The target was a type II toxin-antitoxin system RelE/ParE family toxin from unclassified *Butyrivibrio*, or possibly one domain of it.

Target sequence: MDNYQIVMTPRARFELEEAFVAILELSASLDIAENYIDSIKNAVDQLSAFPKRGRIRERGEFAGKGYREIYIKEYTVIYRINEQALQIQIVAIKPSSIK

Starting antibody Fv, numbered sequentially along each chain: VH: QVQLVQSGAEVKKPGASVKVSCKASGYSLLPAEIHWVRQAPGQGLEWMGYIAFGSSWAEYNQKFKDRVTMTRDTSTSTVYMELSSLRSEDTAVYYCAREHLLLDFKIYWGQGTLVTVSS VL: DVVMTQSPLSLPVTLGQPASISCRSSQSLLDSDGNTWLHWFQQRPGQSPRRLIYKASNRDSGVPDRFSGSGSGTDFTLKISRVEAEDVGVYYCSQDLKMPITFGGGTKVEIK

A model of the two together, with the target as the first chain:
């Protein structure tokens, strides 16, 4: 069974930090923020075995270019499958309210 | 002043594992990335991977697939890098580096840990 | 993997004179937001690396203004306008646009 490597762009890494800080500020709890980010990580890790689990992104940034999305809690993870390299490239991690 | 203090030098035999620690002094590792970079004697820098703030989110250089694991202990502000199935070509100085993408985009380095693998 | 090629490998310079180091990447380091993910590091003898320049042309805090970075796409240059004794060491370019993060082979700067 082929497992895809999860890789992050610089933007995705930056947006992951933004998500952590936002949750920390809202909850005033390191434990809540850590568990929240772990939930996102767990959902993303499943893409390694199930790369097409996310639906094709049809609206907003990255729409219409073959990018896929998954929703976790209040965040949308946007990614592209690189079949040749067996990679899932995470390109953005945005609040789901933002297009 | 931020300091990253790494564990001391190690001598290992082929096939063994090594676990190097990297402890932040003066502030929390959150929210930061801790990268590991190694340097064989007389050679350049080689990126091994990172572990992200607030979780066990990590990415590894595929060169080390299944041999490298990075973990963290937030209560002690410490990150660990474990490299298994050691070979002589793993002899190197191992550096940790802290990067804070959001706040000041600064990077701080540990002092390095020499790992020698010899038969 | 993105291959980073530096030249020269060794750069002897006279104190007070300029030095120039070249770095070429096998792929463009420009992202869709206009950021160029090329960085320069200095490693003095016996010390850990230190970042000098990030995103091609931005000096890190505490880095003297005699260091400057330029370039775009795949061709980049680090310049030292007046080399000082403390500038001896090995300089590395690096990219982190595409994983794995990769470094150039290094350029050893020494005073002749």
């Amino acid at each position: 069974m082929d497992n895809y490597q999860i890789v992050m762009t610089p933007r995705a890494r930056f947006e992951l930090e933004e998500a952590f800080v936002a949750i920390l500020e809202l909850s005033a709890s390191l434990d809540i923020a850590e568990n929240y980010i772990d939930s996102i990580k767990n959902a993303v890790d499943q893409l390694s075995a199930f790369p097409k689990r996310g639906r094709i992104r049809e609206r907003g940034e990255f729409a219409g270019k073959g990018y896929r999305e998954i929703y976790i809690k209040e965040y949308t993870v946007i990614y592209r499958i690189n079949e040749q390299a067996l990679q899932i490239q995470i390109v953005a991690i945005k609040p789901s309210s933002i297009k | 002043q931020v300091q990253l203090v790494q564990s001391g030098a190690e001598v290992k035999k082929p096939g063994a594992s090594v676990k190097v620690s990297c402890k932040a002094s003066g502030y929390s590792l959150l929210p930061a990335e801790i990268h590991w970079v190694r340097q064989a004697p007389g050679q350049g820098l080689e990126w091994m991977g990172y572990i992200a703030f607030g979780s066990s989110w990590a990415e590894y250089n595929q060169k080390f697939k299944d041999r490298v694991t990075m973990t963290r202990d937030t209560s002690t502000s410490t990150v660990y890098m474990e490299l298994s199935s050691l070979r002589s070509e793993d002899t190197a100085v191992y550096y940790c580096a802290r990067e804070h993408l959001l706040l000041d985009f600064k990077i701080y380095w540990g002092q390095g840990t020499l790992v020698t693998v010899s038969s | 993997d993105v291959v980073m090629t530096q030249s020269p490998l060794s750069l002897p310079v006279t104190l007070g004179q300029p030095a120039s180091i070249s770095c070429r990447s096998s792929q463009s380091l420009l992202d869709s937001d206009g950021n160029t993910w090329l960085h320069w590091f200095q490693q003095r003898p016996g010390q850990s690396p230190r970042r000098l320049i990030y995103k091609a042309s931005n000096r890190d805090s505490g880095v003297p203004d005699r260091f400057s970075g330029s370039g775009s796409g795949t061709d980049f240059t680090l310049k030292i306008s007046r080399v000082e004794a403390e500038d001896v060491g090995v300089y590395y370019c690096s990219q982190d646009l595409k994983m794995p993060i990769t470094f150039g082979g290094g350029t050893k700067v020494e005073i002749k």

All structures and effects described here were predicted by modelling, and none was tested experimentally.

## Trial 1: VH 50 and 101, VL 33

The starting design, the first reference, was modified through VH Y50S/L101R/VL D33L, and its predicted affinity fell sharply. Tyr50 (CDR-H2) and Leu101 (CDR-H3) had both packed against target Arg13, while VL Asp33 lay near the like-charged target Glu61. The variant could not be placed reliably. Removing a ring and adding positive charge beside Arg13 may have outweighed any relief of repulsion.

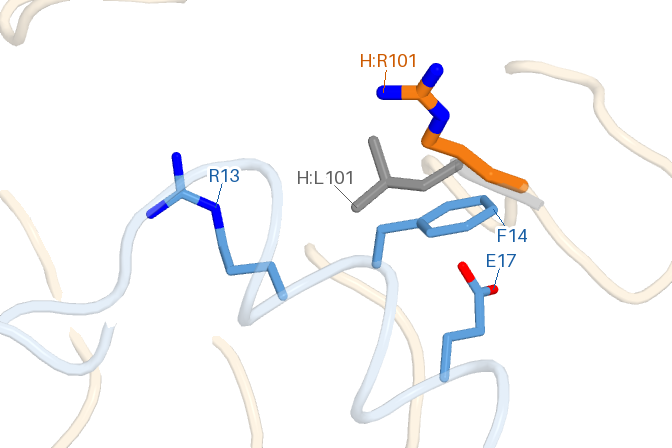
VH L101R with target Arg13, Phe14 and Glu17; in all close-ups the old side chain is gray, the new one orange and the target blue. Here and below, any dashes link polar atoms that lie close in one sampled model; the text counts only contacts that most of the models share.

## Trial 2: VH 53, 54 and 100

For VH F53L/G54D/H100N, the predicted outcome was a large loss of affinity. Phe53 had rested on target Phe20, Gly54 had grazed target Phe20 and Glu34, and His100 had brushed target Glu17. No dependable binding mode emerged, although lost aromatic packing and a carboxylate near Glu34 were plausible causes.

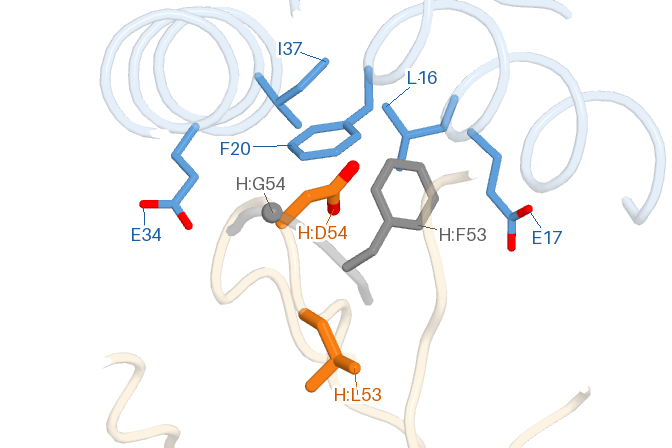
VH F53L/G54D laid onto the reference pose, near target Glu17, Phe20 and Glu34.

## Trial 3: VH 53, 59 and 101

In modelled binding, the VH F53H/E59D/L101G variant was severely impaired. Glu59 in CDR-H2 had lain against target Val7 and Met8 and hydrogen-bonded to the Met8 backbone. Aspartate kept the charge but apparently lacked the reach, making no stable contact. His53 also disengaged, and Gly101 only skimmed target Phe14.

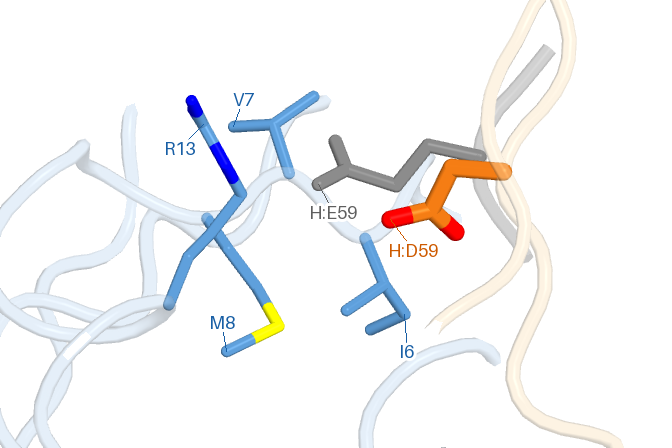
VH E59D beside target Ile6, Val7 and Met8.

## Trial 4: VH 52 and 99

With VH A52F/E99Y installed, the design was predicted to be a superior binder and became the reference. Ala52 had scarcely reached target Leu16, whereas Phe52 packed against target Leu16, Glu17, Phe20 and Ile37. Tyr99 gave up the salt bridge from Glu99 to target Arg13, while VH Ser56 gained a hydrogen bond to target Asp38. Filling a largely hydrophobic space probably outweighed the lost ion pair, though neither mutation was tested alone.

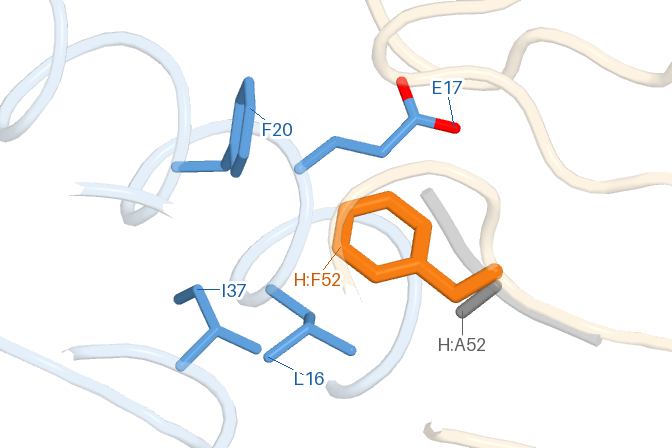
VH A52F among target Leu16, Glu17, Phe20 and Ile37.

## Trial 5: VH 30, 56 and 101

When VH L30P/S56E/L101F was introduced, predicted affinity held roughly steady, and the reference was retained. Pro30 in CDR-H1 kept the contact with target Leu30 and added Phe20. Glu56 kept only the backbone hydrogen bond to target Asp38. Phe101 reproduced the leucine's packing on target Arg13 and Phe14, suggesting room for different hydrophobic shapes there.

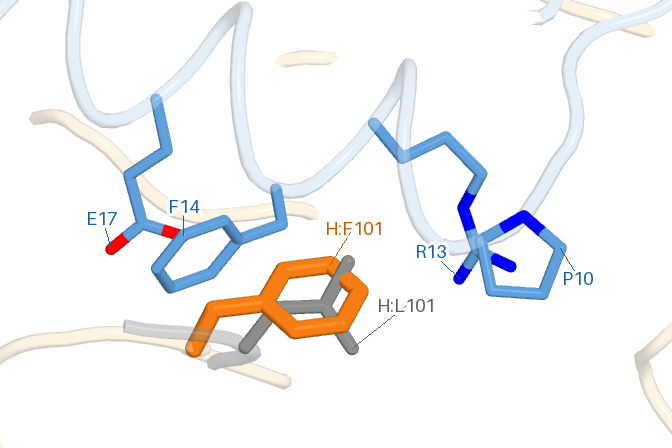
VH L101F with target Pro10, Arg13, Phe14 and Glu17.

## Trial 6: VH 31 and 50

The prediction for VH P31I/Y50E was a steep drop in affinity. Pro31 had sat against target Phe20 and Val21, and Tyr50 against Arg13; the variant had no trustworthy pose. Glutamate could in principle pair with arginine, but it offers no broad face for packing, and losing proline may have loosened CDR-H1.

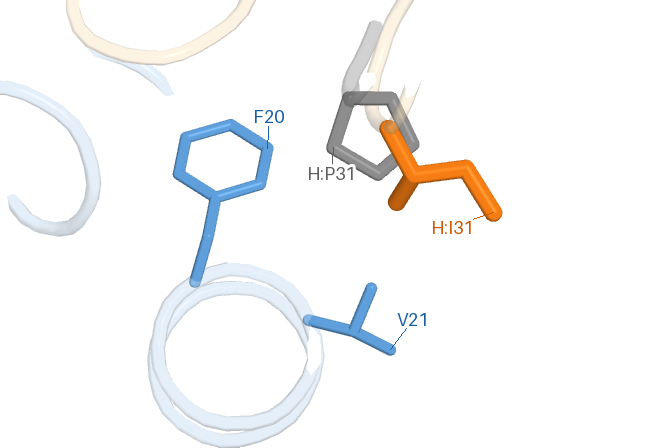
VH P31I beside target Phe20 and Val21.

## Trial 7: VH 50, 54 and 56

Binding of the VH Y50W/G54L/S56H variant was predicted to be much weaker. Trp50 kept target Arg13 and added Met8, Leu54 met target Phe20, and His56 packed on target Asp38 while preserving the hydrogen bonds. VH Glu59, however, lost its packing on Met8. The bulkier residues may have crowded CDR-H2, but the contacts did not explain so large a decline.

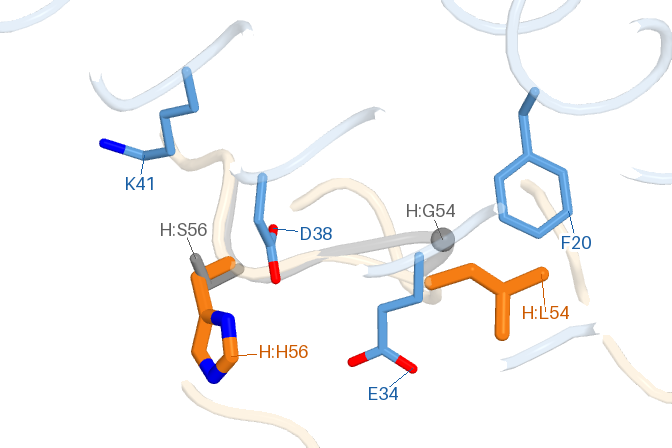
VH G54L/S56H near target Phe20, Glu34, Asp38 and Lys41.

## Trial 8: VH 35 and 102, VL 37

Carrying VH H35Y/L102Y/VL W37M, the design was expected to bind far less well. Tyr35 gained a hydrogen bond to target Arg13, and VL Met37 still met target Pro10. Tyr102 retained target Phe14 but lost the leucine's contacts with Glu17 and Glu18. VH Trp57 also left target Ile37, and VL Leu97 left Pro10, suggesting a disturbance across both chains.

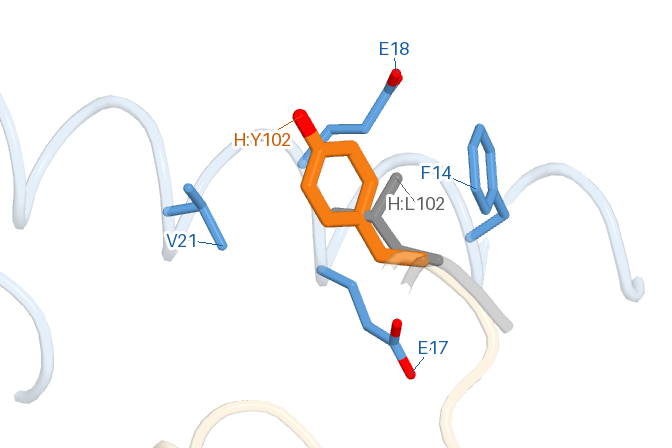
VH L102Y with target Phe14, Glu17, Glu18 and Val21.

## Trial 9: VH 32 and 101, VL 98

The binder was altered through VH A32S/L101M/VL K98H, and its predicted affinity rose, making this the new reference. Met101 extended the leucine's packing on target Arg13 and Phe14 to Pro10 and Glu17, as a long, flexible side chain might. Ser32 came lightly against Glu17, VL His98 made no lasting contact, and VH Glu33 gained packing on Arg13. The contributions were not separated.

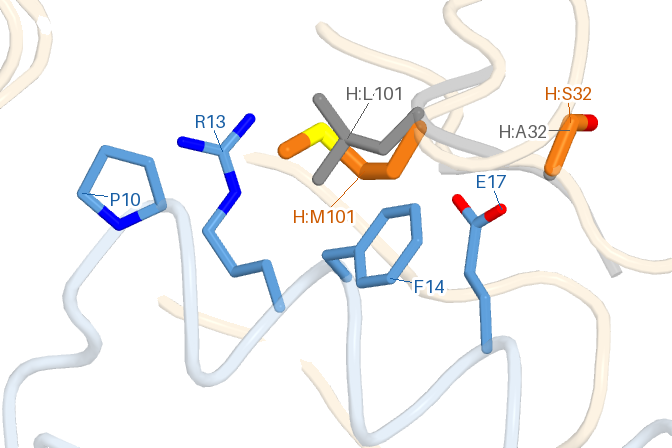
VH A32S/L101M with target Pro10, Arg13, Phe14 and Glu17.

## Trial 10: VH 50 and 59

For VH Y50G/E59K, modelling indicated a large loss of affinity. Gly50 had no side chain to cover target Arg13. Lys59 still touched target Met8 but lost Val7 and the hydrogen bond to the Met8 backbone, plausibly because lysine cannot accept one as a carboxylate does. VH Ser56 also lost a hydrogen bond to target Asp38.

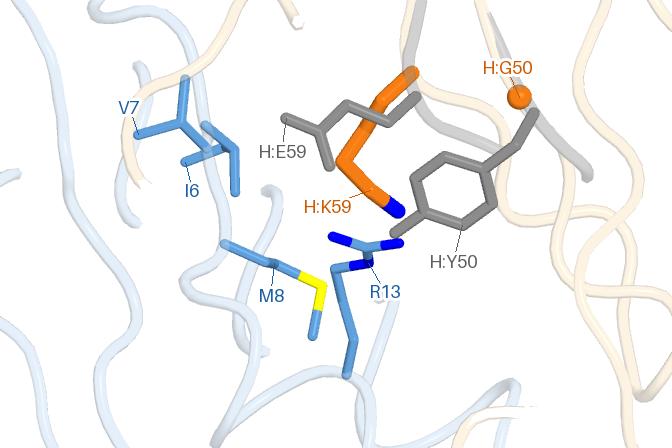
VH Y50G/E59K with target Val7, Met8 and Arg13.

## Trial 11: VH 54 and 101

In predicted binding, the VH G54W/M101L variant was essentially unchanged, so the reference stood. Trp54 packed on target Leu16, Glu17, Phe20 and Ile37, but VH Phe52 withdrew from Phe20 and Ile37, and VH Ser55 from Ile37. The tryptophan thus seemed to replace existing packing. Leu101 gave up target Pro10 and Glu17, which may have masked any benefit.

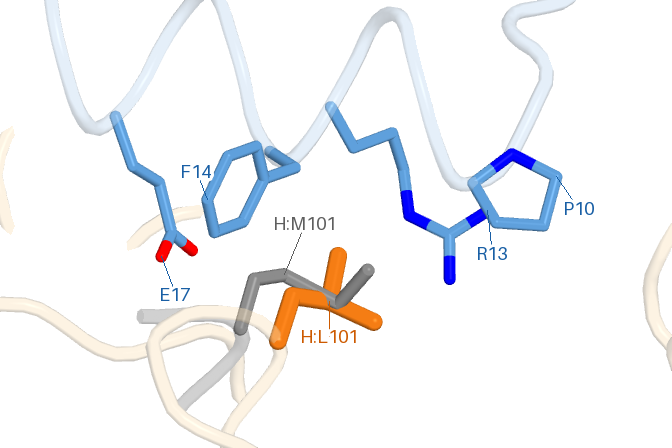
VH M101L with target Pro10, Arg13, Phe14 and Glu17.

## Trial 12: VH 56, 57 and 59

With VH S56H/W57F/E59W in place, the design was modelled as a far inferior binder. Trp57 had spanned target Met8, Leu16, Ile40, Lys41 and Val44; the smaller Phe57 held only Leu16 and Lys41. Trp59 lay on target Ile6 and Val7 without the Met8 hydrogen bond, and His56 exchanged its bonds to target Asp38 for packing on Glu34. The pose shifted, consistent with a weakened CDR-H2 anchor.

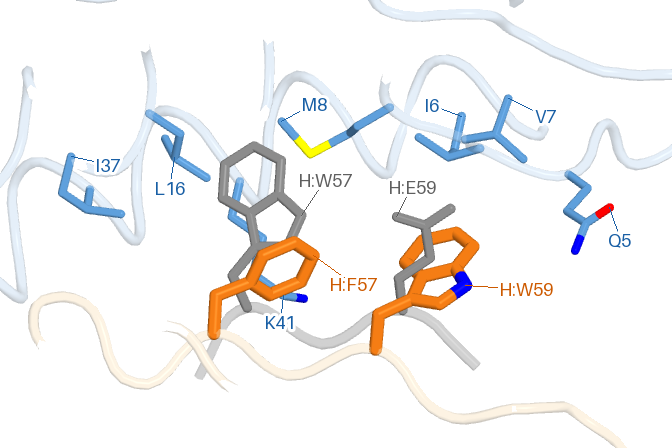
VH W57F/E59W with target Val7, Met8, Leu16 and Lys41.

## Trial 13: VL 37 and 97

On modification through VL W37M/L97V, predicted affinity fell. The framework Trp37 and CDR-L3 Leu97 had both packed against target Pro10. Met37 maintained contact, but the shorter Val97 hardly reached it, and VL Asp96 lost its salt bridge to target Arg13. Packing around Pro10 may therefore have helped position that ion pair.

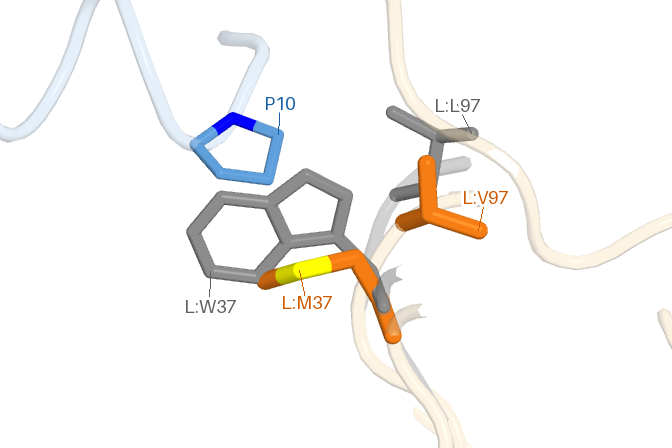
VL W37M/L97V around target Pro10.

## Trial 14: VH 55 and 102

The predicted outcome of VH S55F/L102F was a gain of affinity, and both mutations entered the reference. Ser55 had touched only target Ile37, whereas Phe55 also covered Leu16 and Phe20, taking over Phe20 from VH Pro31 and Phe52. Phe102 kept only target Phe14, just as Tyr102 had in trial 8. The new hydrophobic packing at position 55 was thus the likelier source of the gain, though it was not isolated.

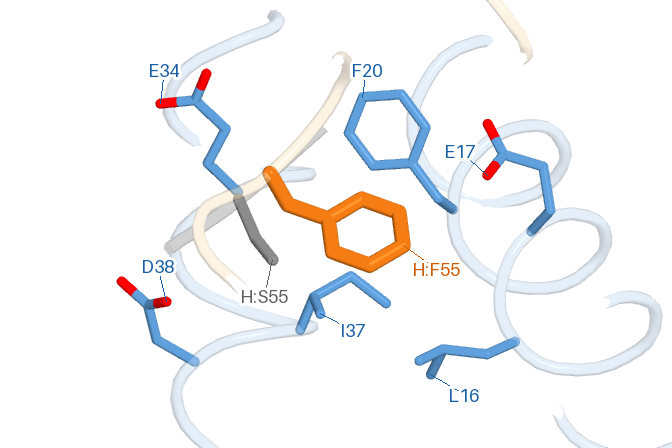
VH S55F with target Leu16, Phe20 and Ile37.

## Trial 15: VH 54 and 59

Computed binding of the VH G54W/E59Y variant was greatly impaired. Trp54 reached target Phe20 and Leu30, while Tyr59 packed on target Ile6 and Met8 without the backbone hydrogen bond. VH Glu33 also came near the like-charged target Glu17. Since Trp54 had been tolerated in trial 11, losing Glu59 was the stronger suspect, although Phe55 now occupied the patch Trp54 had used.

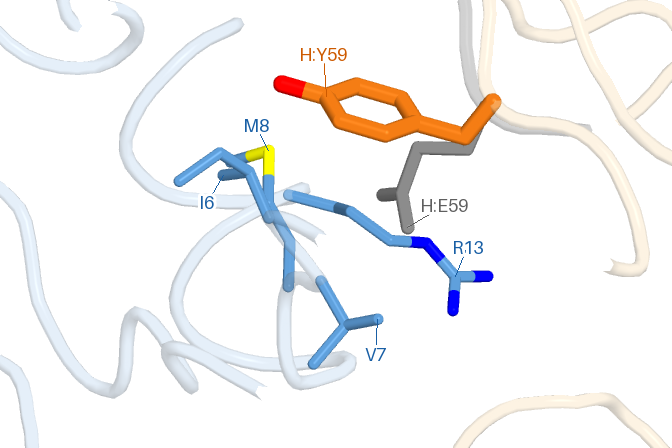
VH E59Y beside target Ile6, Val7 and Met8.

## Trial 16: VH 30, 32 and 50

With VH L30R/S32Y/Y50H installed, the design was predicted to be a much poorer binder. Arg30 exchanged faint contacts with target Phe20 and Leu30 for packing on Val21, and Tyr32, like serine, only brushed target Glu17. His50 largely lost hold of target Arg13, while VH Met101 left Glu17 and VH Gln62 left target Gln5. The smaller ring apparently could not stand in for tyrosine.

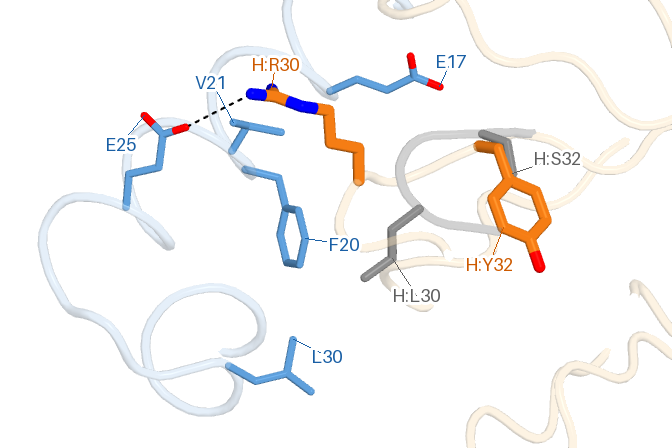
VH L30R/S32Y near target Glu17, Phe20, Val21 and Leu30.

## Trial 17: VH 52, VL 96

The binder was modified through VH F52L/VL D96E, and its predicted affinity dropped sharply. Leu52 touched target Glu17 in place of the phenylalanine's Arg13 and Leu16. VL Glu96 kept the Arg13 salt bridge and added target Pro10, but VH Trp57 lost target Ile40 and VH Glu59 lost its packing on Met8. Both substitutions were conservative, suggesting that shape and length mattered here.

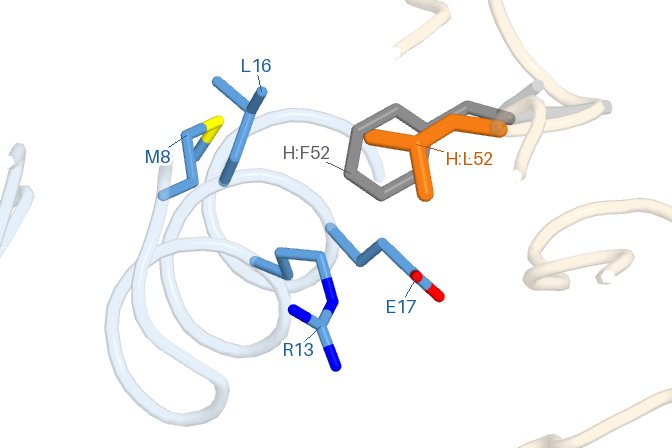
VH F52L with target Met8, Arg13, Leu16 and Glu17.

## What the target asked of a binder

The best design came from trial 14 and carried VH A32S/A52F/S55F/E99Y/L101M/L102F/VL K98H. Its interface was modelled with confidence, and its predicted binding far exceeded that of the starting design.

Final sequence: VH: QVQLVQSGAEVKKPGASVKVSCKASGYSLLPSEIHWVRQAPGQGLEWMGYIFFGFSWAEYNQKFKDRVTMTRDTSTSTVYMELSSLRSEDTAVYYCARYHMFLDFKIYWGQGTLVTVSS VL: DVVMTQSPLSLPVTLGQPASISCRSSQSLLDSDGNTWLHWFQQRPGQSPRRLIYKASNRDSGVPDRFSGSGSGTDFTLKISRVEAEDVGVYYCSQDLHMPITFGGGTKVEIK

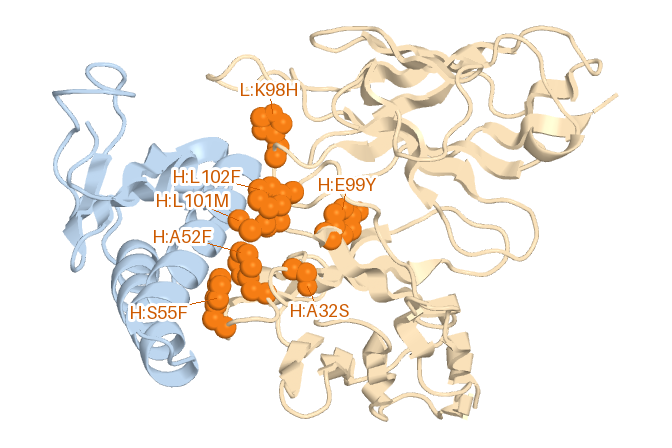
The final complex, with the target pale blue, the binder pale orange and side chains differing from the start as orange spheres.

Because mutations were always combined, preferences at single positions remained inferences. The predictions favored aromatic residues in CDR-H2: VH Phe52 against target Arg13 and Leu16, Phe55 over Leu16, Phe20 and Ile37, and Trp57 reaching from Met8 to Val44. They also favored hydrophobic residues at VH 101 and 102 against target Phe14, and VL Trp37 and Leu97 near target Pro10.

The favored polar contacts appeared to depend on geometry. Target Arg13 was covered by VH Tyr50 and paired with VH Glu33 and VL Asp96, although its bridge to VH Glu99 could be given up. VH Glu59 supplied a hydrogen-bond acceptor of suitable length for the target Met8 backbone.

Every variant that replaced VH Tyr50 or Glu59 was predicted to bind far worse. The predictions also argued against shrinking VH Phe52, Phe53 or Trp57 and against arginine or glycine at VH 101, and they showed no benefit from added bulk at VH 54.